# Substitutions in a nanobody modelled against Actinomycetospora GrpE

The target was the GrpE protein from Actinomycetospora.

Target sequence: MIAPTAERAALVELCIDLADRLRTTGPGLRARLHRGLADVGVVPVEPDGLPFDGAHHDAVDCEPTTDPARDRTVASTERTGYLDHGHVLRRPEVVVYALETATEEDR

Starting nanobody, numbered sequentially along the chain: QVQLQESGGGLVQAGGSLRLSCKASGILIKDYRMTWYRQAPGKERELVALINPRGQIFTVDSVKGRFTISRDNVQNTVYLEMNNLKPEDTAVYYCNAKFVRYGLDYWGQGTQVTVSS

Structure prediction before any mutation:
């Protein structure tokens, strides 16, 4: 296993940038890129549908819901997170569901 | 030049209350997702609460019912009202502003909150 170097870090960042750009336009290529990153210990984090974890996810917005089962779960990943050998390179940026009660906003 | 200035931290006994303020200059907070984060020694920085430009609020489970985020667009200030404080709430609290979806994050310098038992 090669320890991270400035050159490795730069290539990983480039691959991550490319993966971001391929998100909707090239999902097959993105999947291949993710497999290559995983081979070198860099794994994506896309916690859609999972419980929101404020220590490991960055919420960039919230979406109201009336469905209690969705409350405090990740509605979507807006920017994929990455771990490098378990160390955080980038937290996923997510939209979280926020339960809106049946009453109007209590103020 | 964008600045976020937190204030209102301090030492408080368990069960007590504090109100944190985050005064912004160089941006209009009404256009930004505003967030309070906290970081205790030896722990990961974690999200506490956010308010988006539409005024929608999300608060993490550990502080729900005890902490309330709000904003005053005229004073260009975001608040975190903290009630029923517990020792595990001890942390440096940071204000963050992010332009919707993509954009630069702006961070304040943080304000220390210490809750003694």
């Amino acid at each position: 296993m090669i320890a991270p170097t400035a050159e490795r870090a730069a290539l990983v960042e480039l691959c991550i940038d490319l993966a971001d750009r391929l998100r909707t336009t090239g999902p097959g290529l993105r999947a291949r890129l993710h497999r290559g990153l995983a081979d070198v210990g860099v794994v994506p984090v896309e916690p859609d549908g999972l419980p929101f974890d404020g220590a490991h996810h960055d919420a960039v917005d919230c979406e109201p819901t009336t469905d209690p089962a969705r409350d405090r779960t990740v509605a979507s990943t807006e920017r994929t997170g990455y771990l490098d050998h378990g160390h955080v390179l980038r937290r996923p940026e997510v939209v979280v569901y926020a339960l809106e009660t049946a009453t109007e906003e209590d103020r | 030049q964008v600045q976020l200035q937190e204030s209102g931290g301090g030492l408080v006994q368990a069960g007590g209350s504090l109100r944190l303020s985050c005064k912004a200059s160089g941006i209009l907070i009404k256009d930004y997702r505003m967030t309070w984060y906290r970081q205790a020694p030896g722990k990961e920085r974690e999200l506490v609460a956010l308010i988006n430009p539409r005024g929608q609020i999300f608060t993490v489970d550990s502080v729900k019912g005890r902490f309330t985020i709000s904003r005053d667009n005229v004073q260009n200030t975001v608040y975190l009202e903290m009630n029923n404080l517990k020792p595990e709430d001890t942390a440096v609290y940071y204000c963050n502003a992010k332009f919707v979806r993509y954009g630069l994050d702006y961070w304040g310098q943080g304000t220390q909150v210490t809750v003694s038992s």

All structures and outcomes described here were computed, and none has been tested experimentally.

## I57V, F58Y and R101V

I57V, F58Y and R101V on the binder sent predicted binding far below that of the starting design. The variant could not be placed reliably on the target. In CDR2, I57 had only grazed the target, whereas F58 had rested against target F52, C62, R72 and V96. In CDR3, R101 had formed a salt bridge with target E78. Tyrosine brought a hydroxyl to a largely nonpolar site, and valine could not replace the charge of arginine. Either change may have contributed.

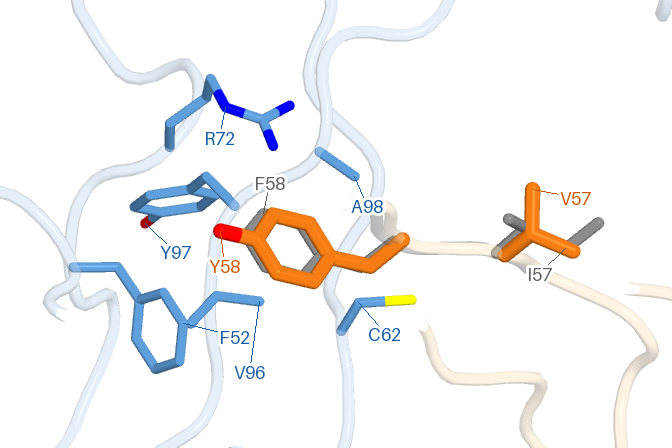
Binder F58Y and I57V, laid onto the earlier pose near target F52, C62, R72 and V96, with old side chains gray, new ones orange and target residues blue. These views use one predicted model apiece and draw its polar contacts as dashes; the discussion ignores those that don't recur across predictions.

## I57L, F58V and T59D

As a result of I57L, F58V and T59D, predicted affinity decreased sharply, and no dependable complex emerged. Valine was probably too short to cover the surface that binder F58 had occupied. Binder T59 had hydrogen-bonded to target R72 through its backbone, which aspartate could in principle also do, although it added a charge. The three effects could not be separated.

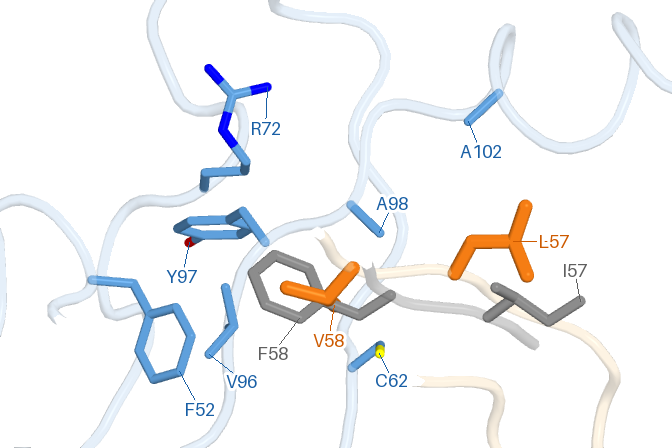
Binder F58V and I57L near target F52, C62, R72, V96 and A98.

## F58L and T59I

In the F58L and T59I variant, modelled recognition of the target was much poorer than in the starting design. Its position on the target was uncertain. Leucine kept binder position 58 hydrophobic but removed the ring, while isoleucine removed the hydroxyl of its neighbour. Changing both may have unsettled the stretch of CDR2 that met target R72.

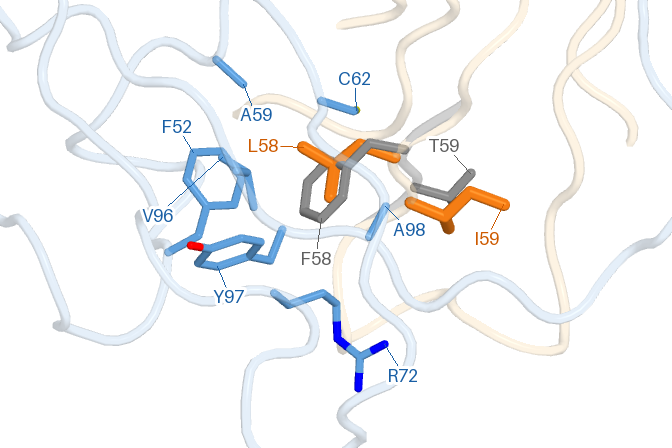
Binder F58L and T59I near target F52, C62, R72 and V96.

## N52F and T59V

Predicted affinity after N52F and T59V stood far below that of the starting design, with no credible binding geometry. Binder N52 had made a hydrogen bond to target D61, which the bulky, nonpolar phenylalanine side chain could not reproduce. That loss was a plausible cause, although the accompanying replacement of threonine by the similarly shaped valine could not be excluded.

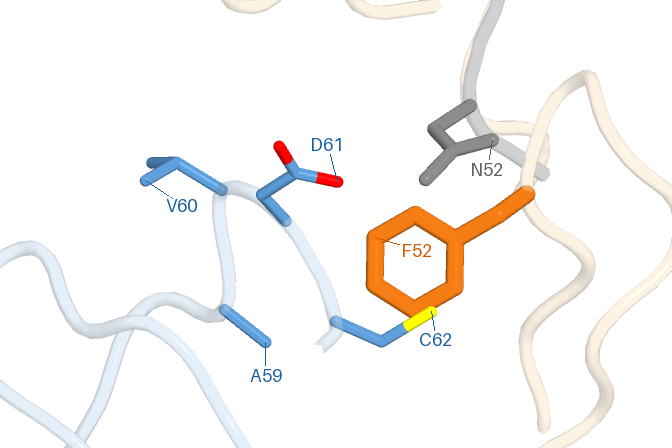
Binder N52F near target A59, V60, D61 and C62.

## R33F, R54K and Q56L

When R33F, R54K and Q56L were applied to the binder, predicted binding stayed about flat. In CDR1, R33 had touched target V60 and hydrogen-bonded to the backbone of target A59. Phenylalanine gave up that bond and lay against target V60 and D61. In CDR2, the salt bridge from R54 to target D61 disappeared, and lysine found no lasting partner. Leucine at binder position 56 extended glutamine's contact with target P64 to include C62 and E63. Broader packing may have offset the lost polar interactions, and the starting design was retained.

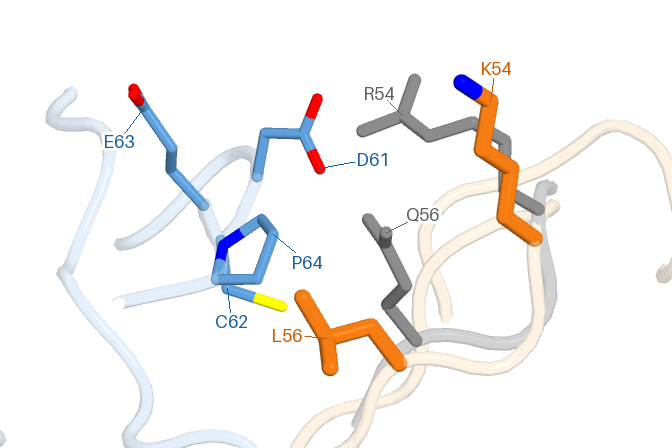
Binder Q56L and R54K near target D61, C62, E63 and P64.

## Q56L and F58L

Carrying Q56L and F58L, the binder was predicted to interact far more weakly than the starting design. No trustworthy arrangement was found. Binder Q56 had lain against target P64, and leucine there had been tolerated in the preceding design. Suspicion therefore fell on the loss of the F58 ring from the patch around target F52 and V96, at least in this sequence background.

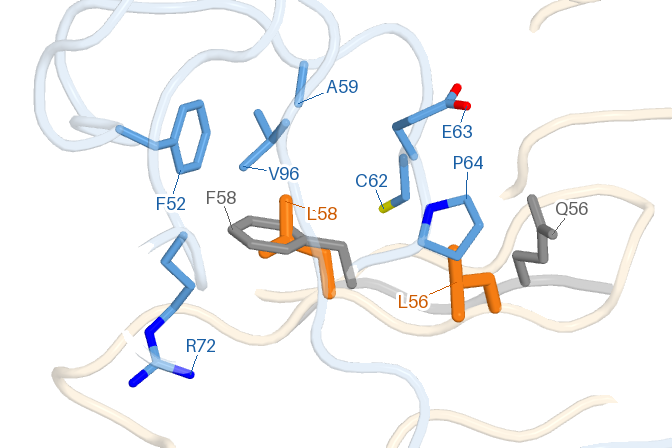
Binder F58L and Q56L near target F52, C62, P64, R72 and V96.

## Q56L and V100Y

Q56L and V100Y on the binder raised predicted binding above that of the starting design. Where glutamine had met only target P64, leucine lay across target C62, E63, P64 and A98, a surface whose proline ring and small side chains suit a nonpolar partner. Neither valine nor tyrosine at CDR3 position 100 held a steady contact. Binder R33 also exchanged target A59 and V60 for a salt bridge with target D61.

The leucine offered the more visible explanation, but an indirect contribution from tyrosine remained possible. Both substitutions were carried forward, and this became the best design so far.

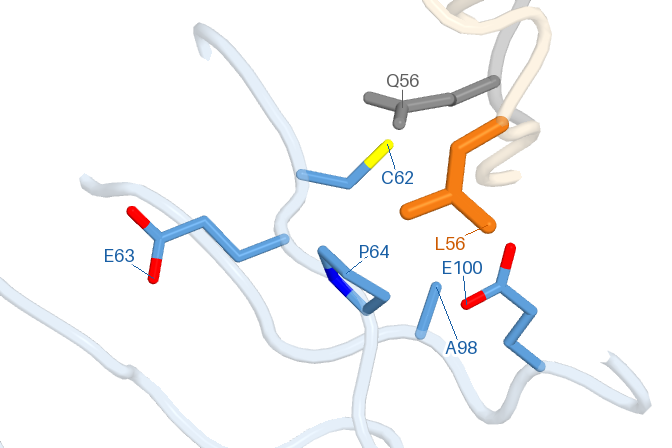
Binder Q56L near target C62, E63, P64 and A98.

## F58L and K98N

As a result of F58L and K98N, predicted affinity fell far below that of the best design so far. The complex was too uncertain for new contacts to be read. Binder K98, in CDR3, had lain against target V60, presumably through the hydrocarbon part of its side chain. The short, polar asparagine may have served that surface poorly, just as binder position 58 lost its ring.

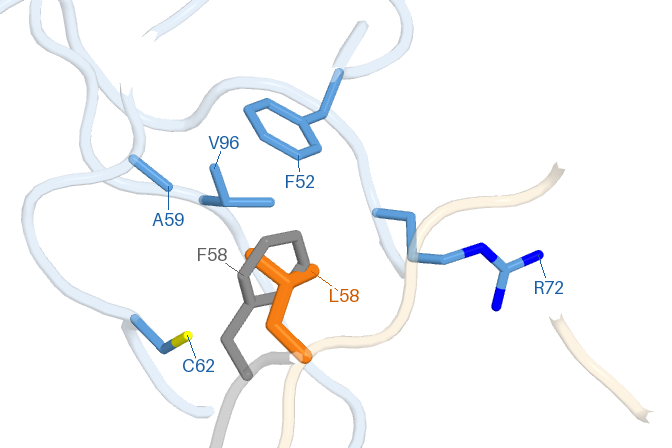
Binder F58L near target F52, A59, C62, R72 and V96.

## F58S and Y102K

In the F58S and Y102K variant, modelled recognition was much poorer than in the best design so far, and the binder had no well-defined placement. Its CDR3 residue Y102 had merely brushed target E78 and E93, so little direct contact was at stake there. The likelier cause was serine at binder position 58, too small and polar to cover target F52, C62 and V96.

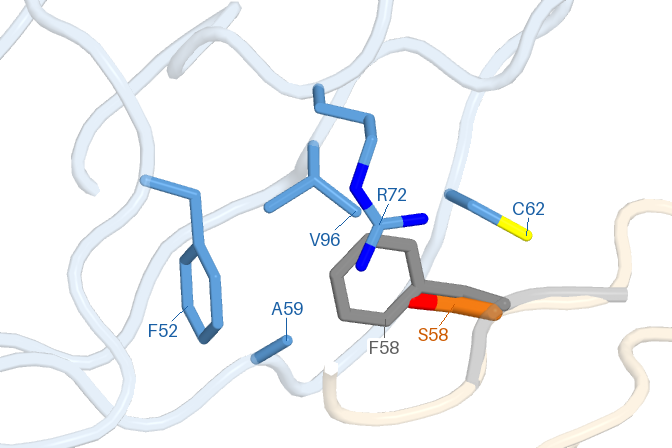
Binder F58S, laid onto the earlier pose near target F52, C62, R72 and V96.

## L56R and F58E

Predicted affinity after L56R and F58E stood far below that of the best design so far. No reliable complex was obtained. Both substitutions placed charges where hydrophobic binder residues had covered the target, one around target P64 and the other around target F52 and V96. Although target E63 and R72 offered opposite charges nearby, the cost of stripping water from the new side chains probably outweighed any pairing.

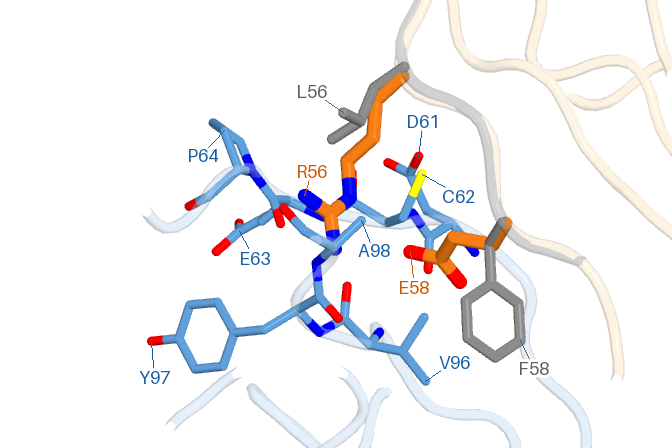
Binder F58E and L56R, laid onto the earlier pose near target C62, E63, P64, V96 and A98.

## N52I and L56V

With N52I and L56V applied, predicted binding went down steeply against the best design so far. Binder N52 had hydrogen-bonded to target D61 and the backbone of target C62, whereas isoleucine only pressed against target C62 and P64. The shorter valine at binder position 56 kept target P64 and A98 but lost C62 and E63. Elsewhere, binder K98 left target V60, and binder R101 lost a salt bridge with target D61. The result suggested that hydrophobicity could not stand in for hydrogen bonding or adequate reach.

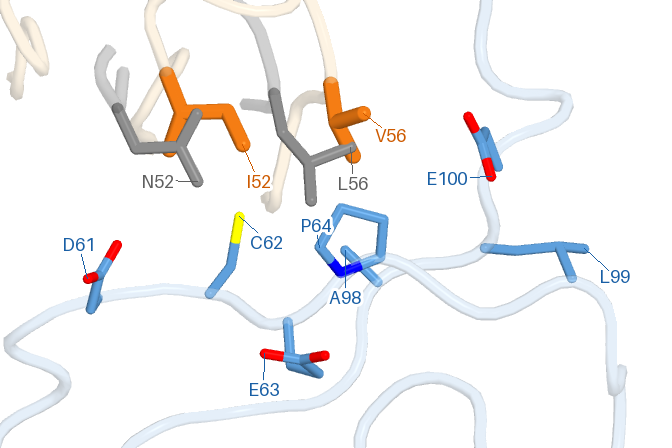
Binder L56V and N52I near target D61, C62, E63, P64 and A98.

## L50S and R101I

Carrying L50S and R101I, the binder formed a far weaker predicted interaction than the best design so far, and its orientation was unresolved. In CDR2, L50 had covered target V60 and D61. Binder R101 had by then formed salt bridges with target D61 and E63 while touching target E78 and V95. Serine removed nonpolar bulk and isoleucine removed a complementary charge, so either could have explained the decline.

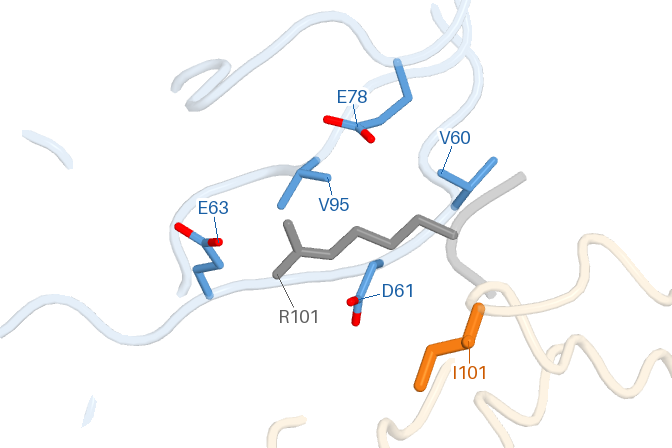
Binder R101I, laid onto the earlier pose near target V60, D61, E63, E78 and V95.

## L50K, L56F and F58I

L50K, L56F and F58I on the binder left predicted binding far below that of the best design so far, without a convincing docked structure. Lysine introduced a charge beside target V60, phenylalanine added bulk near target P64, and isoleucine replaced the ring against target F52 and V96. With so much of the CDR2 surface reshaped, no single substitution could be blamed.

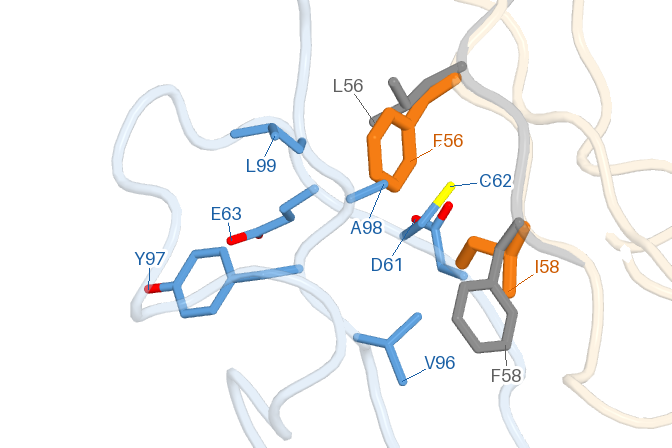
Binder L56F and F58I, laid onto the earlier pose near target C62, E63, V96 and A98.

## F58L and K98L

As a result of F58L and K98L, predicted affinity increased over that of the best design so far. Binder L58 retained phenylalanine's contacts with target F52, C62, R72 and V96, and binder L98 met target V60 as lysine had. Binder R33 returned from target D61 to A59 and V60.

This design differed from the F58L and K98N variant only at position 98. Leucine was therefore strongly favored there over asparagine, plausibly because it gave target V60 a nonpolar partner. The ring at binder position 58 was evidently dispensable in this background, although F58L itself was not shown to help. Both substitutions were carried forward.

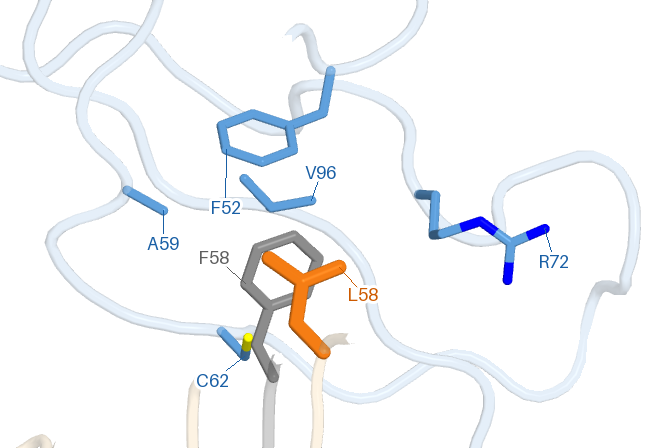
Binder F58L near target F52, A59, C62, R72 and V96.

## R33F and R54K

In the R33F and R54K variant, modelled recognition was far poorer than in the best design so far. Binder F33 spread over target A59, V60, D61 and C62 but could not make arginine's hydrogen bond to the A59 backbone. Binder R54 had no longer held a stable contact, and lysine only skimmed target T103 and E104. The nanobody shifted on the target, gaining a hydrogen bond from its Y37 to target D58 while losing the salt bridge from its E44 to target R91 and the contact of its Y100 with target E78. The added packing apparently failed to compensate.

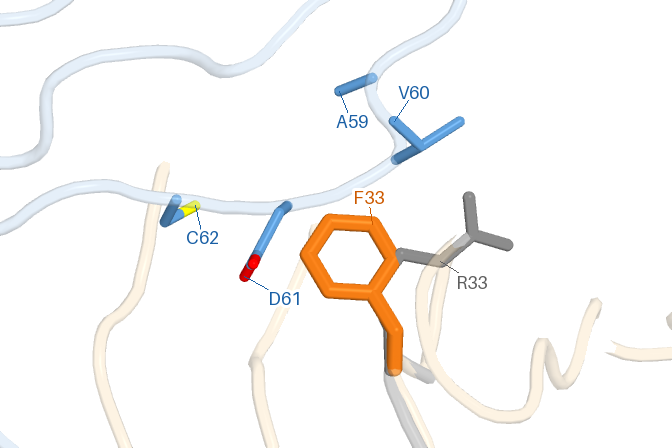
Binder R33F near target A59, V60, D61 and C62.

## R33F and Y102A

Predicted affinity after R33F and Y102A stood far below that of the best design so far. Binder F33 again covered target A59 through C62 at the expense of the backbone hydrogen bond, while binder position 102 had no persistent contact before or after. Binder E44 lost its salt bridge with target R91, and binder N52 its hydrogen bond to target D61. R33F was common to this design and the preceding one, suggesting that it was poorly accommodated in both.

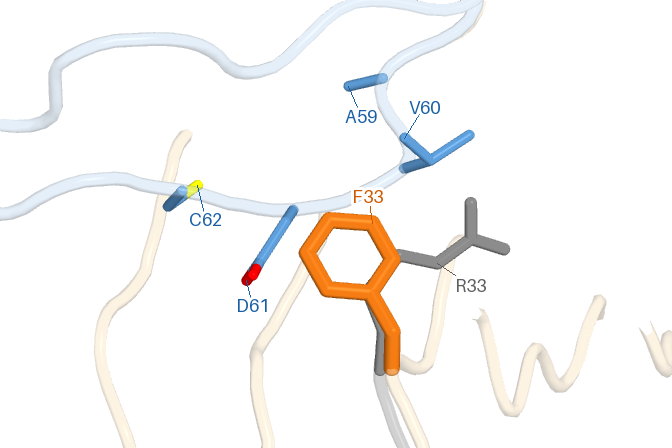
Binder R33F beside target A59, V60, D61 and C62.

## R33F, P53R and R54K

When R33F, P53R and R54K were applied, predicted binding rose above that of the best design so far. Binder F33 traded arginine's hydrogen bond for packing across target A59, V60 and D61. Binder positions 53 and 54 made no steady contact with either their old or new side chains. Binder Y37 gained a hydrogen bond to target D58, and binder L58 exchanged target F52 for A98. The salt bridge from binder E44 to target R91 was again lost.

Only P53R separated this design from the much weaker prediction for R33F and R54K, so it made the difference in that background. The contacts did not explain why, though removing proline may have freed the CDR2 backbone to settle differently. All three substitutions were kept.

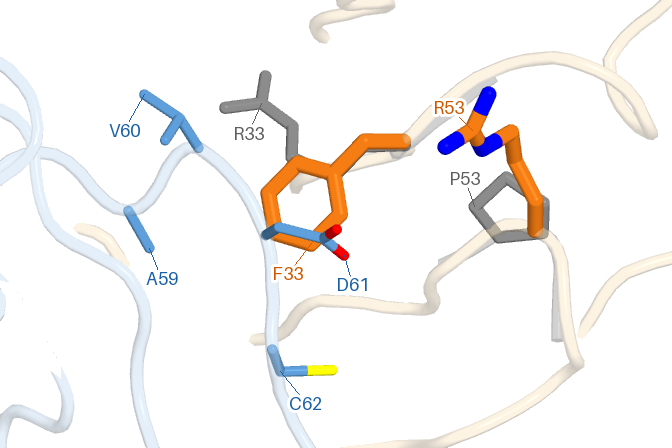
Binder R33F and P53R near target A59, V60, D61 and C62.

## The final design and the preferences of the target

The last design was the best overall, with a confidently modelled interface and predicted binding far above that of the start. It carried R33F, P53R, R54K, Q56L, F58L, K98L and V100Y.

Final sequence: QVQLQESGGGLVQAGGSLRLSCKASGILIKDYFMTWYRQAPGKERELVALINRKGLILTVDSVKGRFTISRDNVQNTVYLEMNNLKPEDTAVYYCNALFYRYGLDYWGQGTQVTVSS

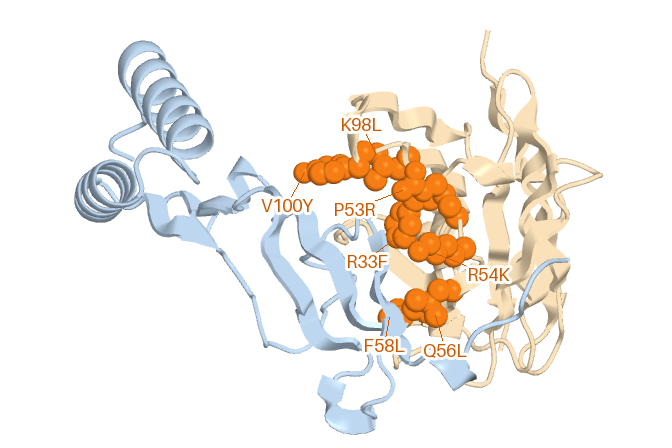
The final complex, with the target pale blue, the binder pale orange and side chains that differ from the start shown as orange spheres.

The predictions favored nonpolar coverage of the target's A59 to P64 stretch and the adjoining V96 and A98. Leucine at binder position 56 spanned target C62 to P64 and A98, and leucine at 50 met target C62. Binder position 58 accepted phenylalanine or, in a suitable background, leucine. Target V60 was covered by binder L98, F33 and Y100, the last of which also hydrogen-bonded to target E93 in the final model. Phenylalanine at 33 was part of an improvement only when P53R accompanied it.

Polar anchors surrounded this packing. Binder N52 hydrogen-bonded to the backbone of target C62, and the backbone of binder T59 to target R72. From the framework, binder D61 paired with target R72, binder R71 with target D106, and binder Y37 and R45 with target D58, while binder L47 made a backbone hydrogen bond with target G54.

The predictions disfavored designs with small, polar or charged residues at binder positions 50 and 58, valine or arginine at 56, asparagine at 98, or hydrophobic replacements for N52 and R101. Every design that altered binder T59 also fared poorly. Because substitutions came in groups, most of these cautions remained inferences. Overall, the predictions favored well-fitted hydrophobic side chains at the centre of the site, with the surrounding hydrogen bonds preserved.